# Designing a minibinder against a DC1 domain-containing protein

The target, a DC1 domain-containing protein from Brassicaceae (possibly one domain of it): MSPSMAIQHFTHIHPLTKVDGQGGFMCNGCNTYGFGTTYRCVTCDYDLHDHCATCPPTLLSFMHPQHELQRVFRGPDQRQHNRRMCDICDKSVEGLYYHCEPCDFDVHPLCT

The starting minibinder, 91 residues long: QPPRIYETWSPEETKDRRRFFKRAFRRLRRMEESGEEEFVIKLNKNIYELIRENFDEFGELLNRLFGRVSLEIFEKGGSYYLRFRREEESQ

Here is the predicted structure of the unmutated complex.
């Protein structure tokens, strides 16, 4: 049986290994802090929330049932031009998020 | 008959939904900061139906973001309400 603790994530070139009991970390996907379980690249010091590591490319959320949300990643270059805010928690989206183009709706993965 | 998902959410219902979540999250953050044990939000018909139909999913979301929080829908005076209660981490 292969190790179920390793995944590939589209935001990072190396495999990520599930690590429990990490304590505090900053998620390199959504750029918010987390605790405990992370998916980590040991060579690059790259961490993802469990939720961010496993969030699907599209999602239908009861909080925005009009349309499926598309998973998007904003790199540093894209962040320079426009500030985007999560429509659920009112804090900025700074990396990985979900977007509805027809409605201009944005939400953090953790807020879905 | 075709699905009605787009026809059940008018612009005003969409605005009500967004306002409810912003209010709930603001109140939840305040509850964490203050040590308040619970709070209640009155639900209109559309929000009541939305929360009832998605009760477990909403509970999972809140526990992911705020730790152990329990939810209860209750009726008082012909209106529906949602109670948010902080649970102690005892286990």
């Amino acid at each position: 049986m292969s190790p179920s603790m390793a995944i590939q994530h589209f935001t990072h070139i190396h495999p990520l290994t599930k690590v429990d009991g990490q304590g505090g970390f900053m998620c390199n996907g959504c750029n918010t802090y987390g605790f405990g379980t992370t998916y980590r690249c040991v060579t690059c010091d790259y961490d993802l929330h469990d939720h961010c590591a496993t969030c699907p490319p599209t999602l239908l959320s009861f909080m925005h049932p009009q349309h499926e949300l598309q998973r998007v990643f904003r790199g540093p270059d894209q962040r320079q031009h426009n500030r985007r805010m999560c429509d659920i928690c009112d804090k900025s989206v700074e990396g990985l998020y979900y977007h509805c183009e027809p409605c201009d709706f944005d939400v953090h993965p953790l807020c879905t | 008959q075709p699905p009605r998902i787009y026809e059940t959410w008018s612009p005003e219902e969409t605005k009500d939904r967004r306002r409810f979540f912003k209010r709930a999250f603001r109140r939840l953050r305040r509850m964490e900061e203050s040590g308040e044990e619970e709070f209640v939000i009155k639900l209109n018909k559309n929000i009541y139906e939305l929360i009832r139909e998605n009760f477990d999913e909403f509970g999972e979301l809140l526990n992911r973001l705020f730790g152990r929080v329990s939810l209860e829908i209750f009726e008082k005076g012909g209106s529906y309400y949602l109670r948010f209660r902080r649970e102690e981490e005892s286990q």

The site combines a target loop running from Phe62 to Gln66, a second loop from Asp87 to Lys91, and a patch around Leu110, Cys111 and Thr112. It offers nonpolar side chains, charges and backbone groups available for hydrogen bonding. The binder's first helix lies across both loops, while its second meets target Phe62, Met63 and the Leu110 patch.

All structures and binding effects here are computed estimates that experiments would have to confirm.

## Step 1

Problem: Binder Tyr6 sits in a loop and makes no stable target contact. What happens with lysine in its place?

Solution: The variant is predicted to bind better and becomes the current lead. Lys6 has no lasting target partner either, so the contacts do not explain the gain.

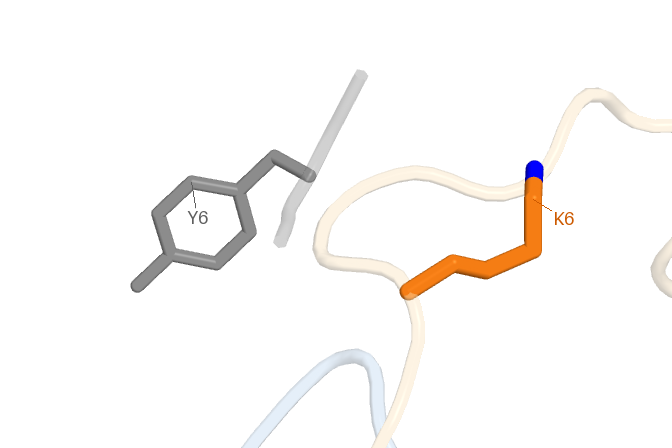
Lysine in place of binder Tyr6, with the old binder overlaid on the new pose, the old side chain gray and the new orange; target residues, blue in close-ups, are too distant to appear. Only one of the repeated predictions is pictured each time, with dashes for its possible hydrogen bonds; the text counts only contacts that most of the models share.

## Step 2

Problem: The binder takes leucine in place of Phe25, glycine in place of Asn54 and phenylalanine in place of Leu61. On the target, Phe25 touches Ile88 and Cys89, Asn54 touches Phe62, and Leu61 touches Met63 and Cys111. How does this combination fare?

Solution: It comes out behind in the prediction and is dropped. Phe61 adds target Ile88, but Leu25 loses it, Gly54 only grazes target Phe62, and binder Arg17 loses its hydrogen bonds. Thinner packing may contribute, though no single replacement can be blamed.

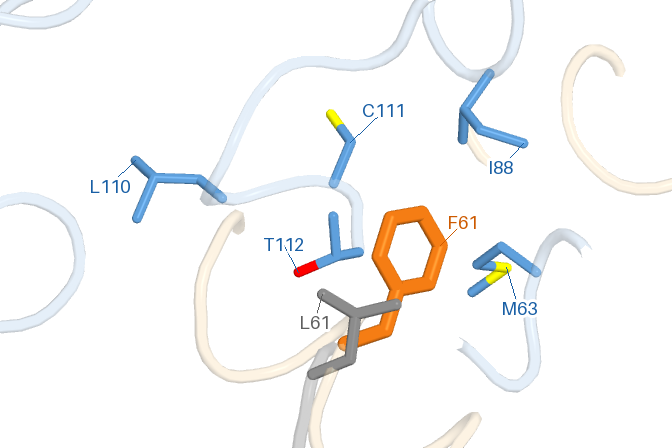
Phenylalanine in place of binder Leu61, with target Met63, Ile88 and Cys111.

## Step 3

Problem: Arg17, in the binder's first helix, rests on target Pro65 and hydrogen-bonds to Gln66 and the Met63 backbone. What does phenylalanine in place of Arg17 do?

Solution: Predicted affinity is much lower, so the current lead stays. Phe17 finds no stable contact, and binder Arg18 and Lys22 lose salt bridges to target Asp87. A likely cause is that the ring cannot supply arginine's hydrogen bonds.

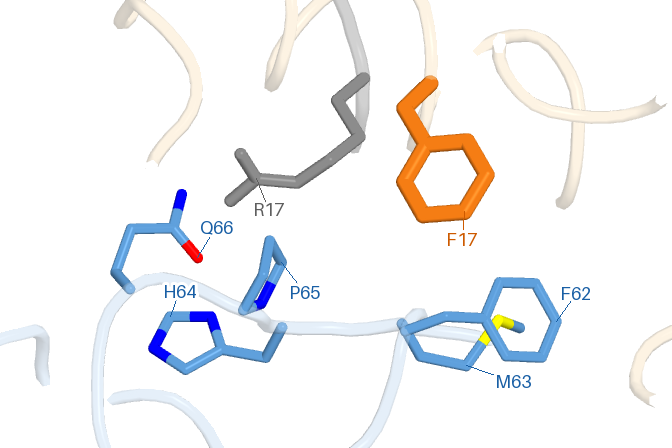
Phenylalanine in place of binder Arg17, with target Phe62 through Gln66.

## Step 4

Problem: Binder Thr14 hydrogen-bonds to target Gln66, Arg17 holds the same loop, and Arg29 lies against the like-charged target Lys91. What follows from alanine in place of Thr14, tyrosine in place of Arg17 and lysine in place of Arg29?

Solution: This is a far poorer predicted binder, and it is set aside. No reliable pose emerges, so its contacts cannot be read. Lost hydrogen bonding at position 17 would fit step 3, but the three effects are not separated.

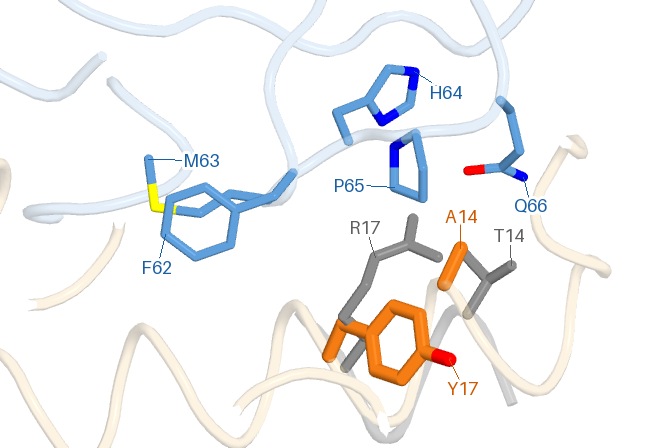
Tyrosine in place of binder Arg17 and alanine in place of Thr14, overlaid on the earlier pose beside target Phe62 through Gln66.

## Step 5

Problem: Leu50, in the binder's second helix, leans on target Phe62. How does valine in place of Leu50 compare?

Solution: The replacement is expected to reduce affinity, and leucine stays. Val50 scarcely reaches the ring, probably because it is shorter. New contacts elsewhere, with target Gln66 and Thr112, do not compensate.

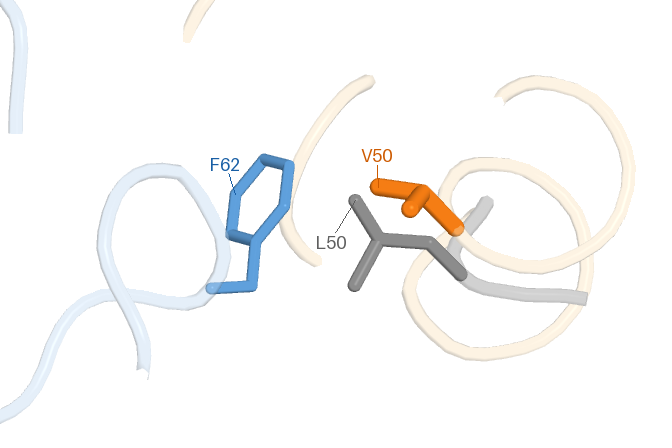
Valine in place of binder Leu50, with target Phe62.

## Step 6

Problem: Binder Pro3 touches target Leu60, and binder Glu57 touches target Phe62. Binder Arg64 meets target His51 and hydrogen-bonds to the Leu110 and Thr112 backbones. What comes of tryptophan in place of Pro3, isoleucine in place of Glu57 and threonine in place of Arg64?

Solution: The variant comes out far behind in the prediction and is discarded. Its placement on the target is uncertain. Threonine is probably too short for arginine's backbone bonds, although either other replacement could also matter.

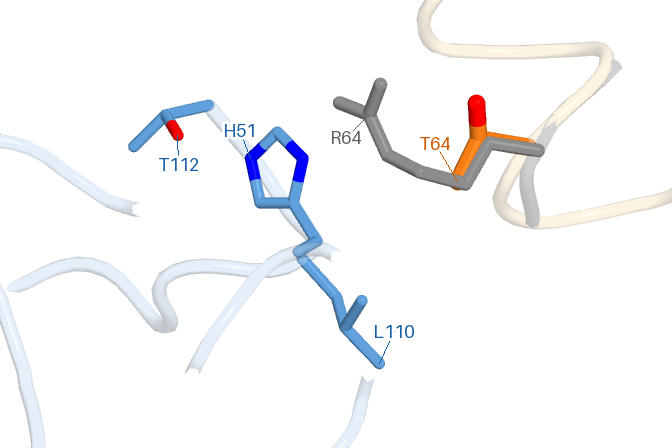
Threonine in place of binder Arg64, overlaid on the earlier pose beside target His51, Leu110 and Thr112.

## Step 7

Problem: The binder takes asparagine in place of Pro2, tyrosine in place of Phe58 and isoleucine in place of Leu65. Pro2 has no regular target partner; in the second helix, Phe58 touches target Phe62, and Leu65 touches target Leu110 and Cys111. What is the result?

Solution: Predicted affinity is higher, and all three replacements enter the current lead. Asn2 remains unpartnered, Tyr58 keeps target Phe62, and Ile65 keeps only Cys111, while binder Leu61 gains target Thr112. The second helix may sit more favorably, but the credit belongs to the group.

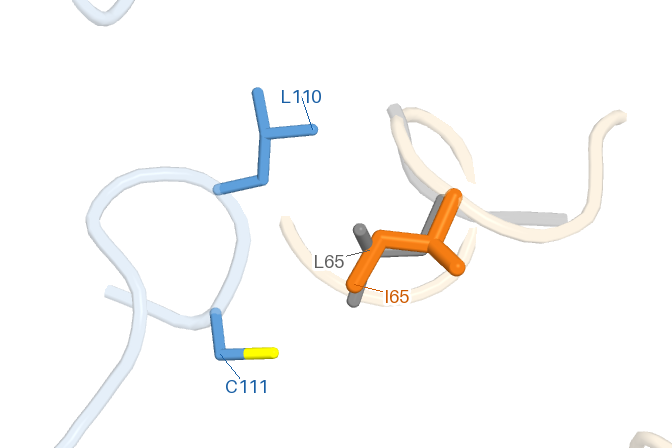
Isoleucine in place of binder Leu65, with target Leu110 and Cys111.

## Step 8

Problem: Binder Arg17 still engages target Met63, Pro65 and Gln66. What happens with aspartate in its place?

Solution: The design is predicted to bind much worse, so arginine remains. Asp17 makes no lasting contact, and binder Trp9 and Thr14 let go of target Pro65 and Gln66. Together with step 3, this suggests that the loop needs a long hydrogen-bond donor here.

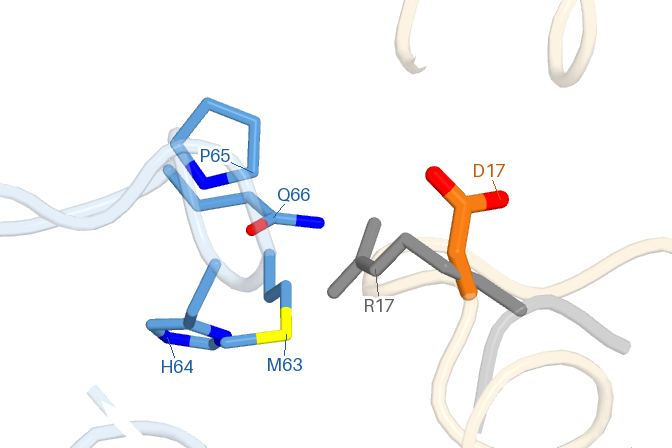
Aspartate in place of binder Arg17, with target Met63 through Gln66.

## Step 9

Problem: Binder Arg29 hydrogen-bonds to the target's Cys89 backbone and lies against its Lys91. Binder Glu57 touches target Phe62, while Val69, in a binder strand, has no stable target contact. What about glutamate in place of Arg29, aspartate in place of Glu57 and isoleucine in place of Val69?

Solution: Predicted affinity is about the same, and the current lead is retained. Glu29 forms a salt bridge with target Lys91 but gives up the backbone bond, perhaps an even trade. Asp57 still touches Phe62, and Ile69 gains no partner.

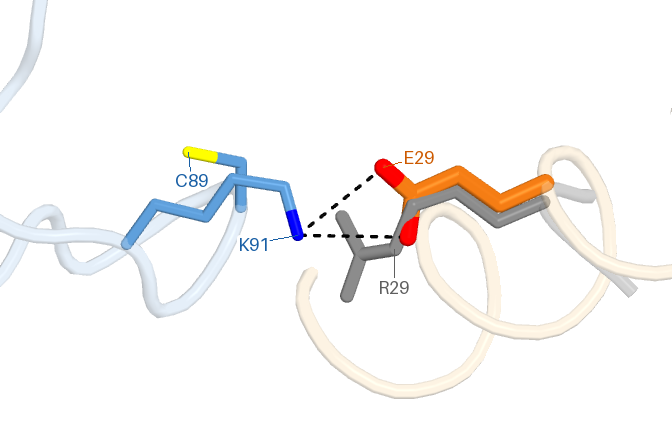
Glutamate in place of binder Arg29, with target Cys89 and Lys91.

## Step 10

Problem: Leu61, in the binder's second helix, nestles against target Met63, Cys111 and Thr112. How does tyrosine in place of Leu61 fare?

Solution: It gives a poorer predicted binder and is not kept. Tyr61 retains those partners and adds a hydrogen bond to the Cys111 backbone, but binder Leu50 loses target Phe62 and binder Ile65 loses Cys111. The bulky ring may disturb packing along the helix.

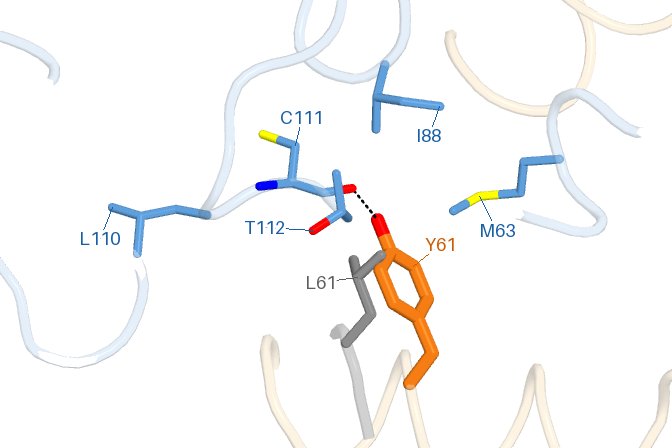
Tyrosine in place of binder Leu61, with target Met63, Cys111 and Thr112.

## Step 11

Problem: Phe25, in the binder's first helix, covers target Ile88, Cys89 and Cys111. What does aspartate in place of Phe25 do?

Solution: It is expected to reduce affinity sharply, and phenylalanine stays. The binder adopts a different pose, with Asp25 against target Phe62 and Met63. A small charged group probably suits the original nonpolar patch badly, since burying a charge strips it of water.

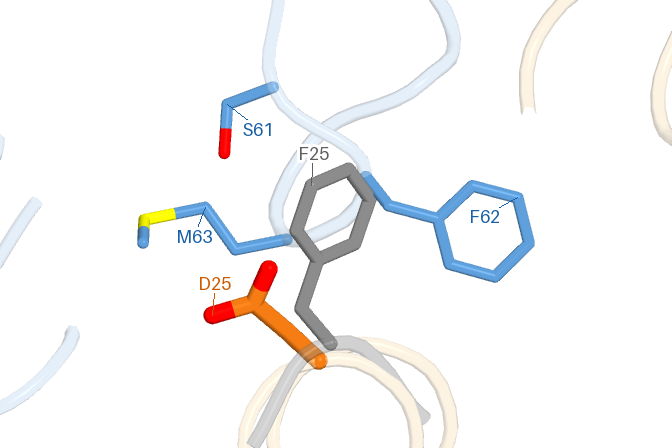
Aspartate in place of binder Phe25, with the old binder overlaid on the new pose beside target Ser61, Phe62 and Met63.

## Step 12

Problem: Glu7 lies in a binder loop without a consistent target contact. What is the effect of glutamine in its place?

Solution: The two designs come out roughly level in the prediction, so Glu7 stays. Gln7 also lacks a partner, suggesting that this charge matters little to the interface.

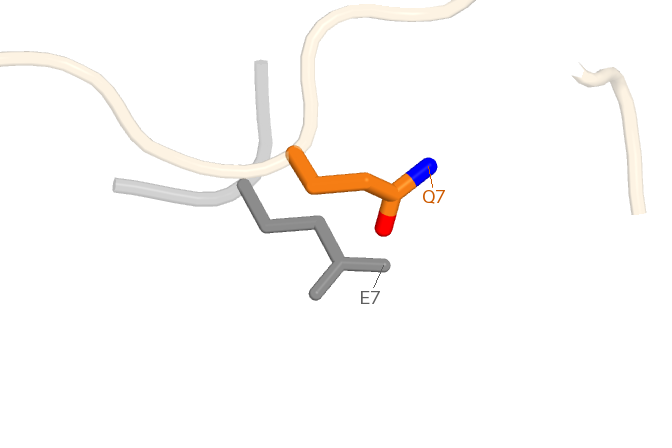
Glutamine in place of binder Glu7, with no target residue near enough to draw.

## Step 13

Problem: Asn54, in the binder's second helix, sits against target Phe62. What happens with methionine in place of Asn54?

Solution: Predicted affinity is far lower, and the replacement is rejected. There is no dependable pose to show why. The longer side chain may crowd Phe62, even though methionine often suits aromatic neighbors.

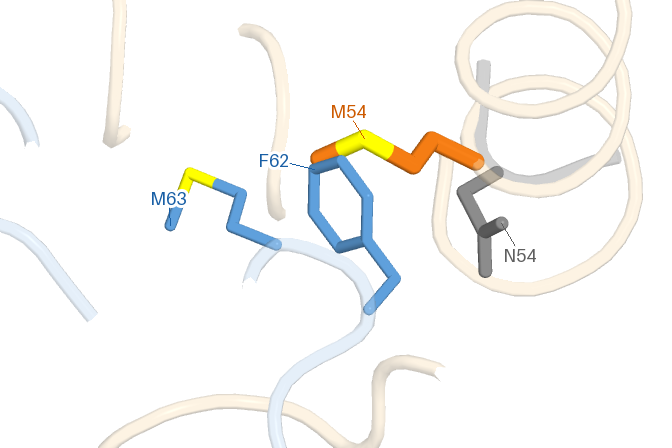
Methionine in place of binder Asn54, overlaid on the earlier pose beside target Phe62 and Met63.

## Step 14

Problem: Binder Leu61 touches target Met63, Cys111 and Thr112. How does valine in its place compare?

Solution: Valine is expected to enhance affinity and joins the current lead. Val61 keeps all three partners, while binder Tyr58 gains target Met63 and binder Ile65 gains target Leu110. A smaller residue may let its neighbors settle closer, consistent with the setbacks of both variants carrying a ring here.

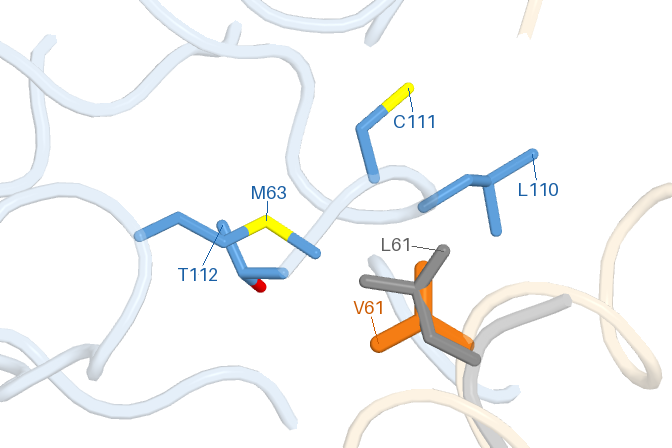
Valine in place of binder Leu61, with target Met63 and Leu110 through Thr112.

## Step 15

Problem: Binder Arg64 lies against target His51 and Leu110 and hydrogen-bonds to the Leu110 and Thr112 backbones. What follows from leucine in place of Arg64?

Solution: The variant is predicted to bind far worse and is dropped. Leu64 touches only Leu110, and binder Val61 loses target Thr112. Nonpolar contact alone apparently cannot replace arginine's reach and hydrogen bonds.

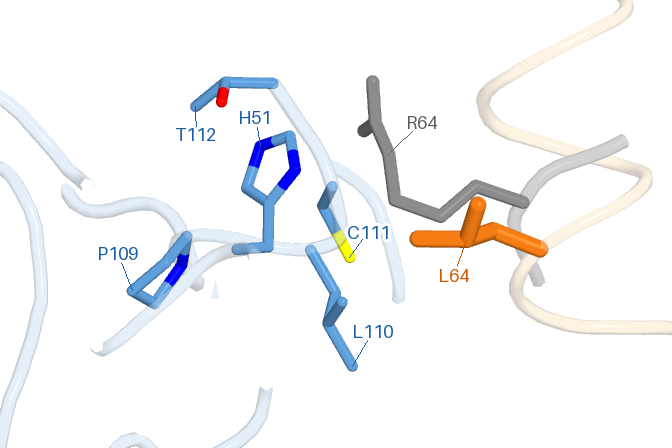
Leucine in place of binder Arg64, with target His51 and Pro109 through Thr112.

## Step 16

Problem: Binder Glu57 borders target Phe62. What does aspartate in place of Glu57 do on its own?

Solution: Predicted affinity is essentially unchanged, and the current lead stands. Asp57 still reaches Phe62, so either length of acidic side chain seems adequate.

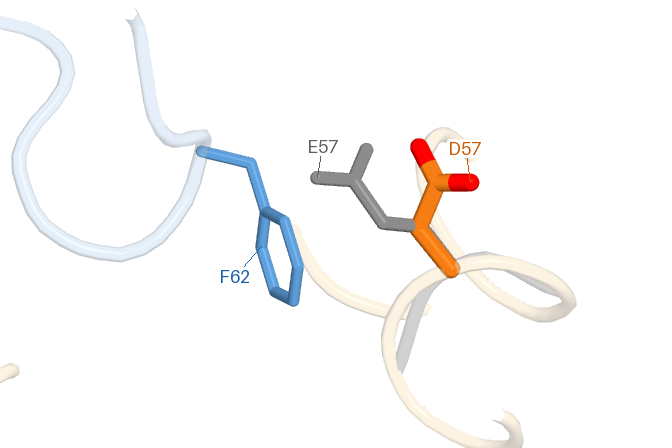
Aspartate in place of binder Glu57, with target Phe62.

## What this target wants from a binder

The best design comes from step 14 and is a far better predicted binder than the start. It carries Asn2, Lys6, Tyr58, Val61 and Ile65.

Its sequence: QNPRIKETWSPEETKDRRRFFKRAFRRLRRMEESGEEEFVIKLNKNIYELIRENFDEYGEVLNRIFGRVSLEIFEKGGSYYLRFRREEESQ

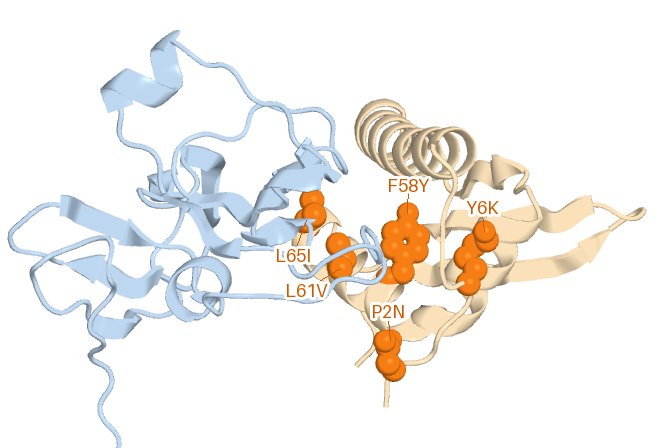
The final complex, with the target pale blue, the binder pale orange and side chains that differ from the start as orange spheres.

The predictions favor arginine at binder positions 17 and 64, where long side chains donate hydrogen bonds to the target backbone. They also favor phenylalanine at 25, over target Ile88, Cys89 and Cys111, and compact valine at 61, against target Met63, Cys111 and Thr112. Around target Phe62, they favor keeping binder Leu50 and Asn54, with either acidic residue at 57. Binder Asn2, Tyr58 and Ile65 are supported only as a set, and Lys6 helps for reasons the contacts do not reveal.

The predictions argue against removing either arginine's hydrogen bonds, putting aspartate at 25, shortening the side chain at 50, or adding bulk with methionine at 54 or tyrosine at 61. A new hydrogen bond or salt bridge need not raise predicted affinity when existing contacts are lost along with it.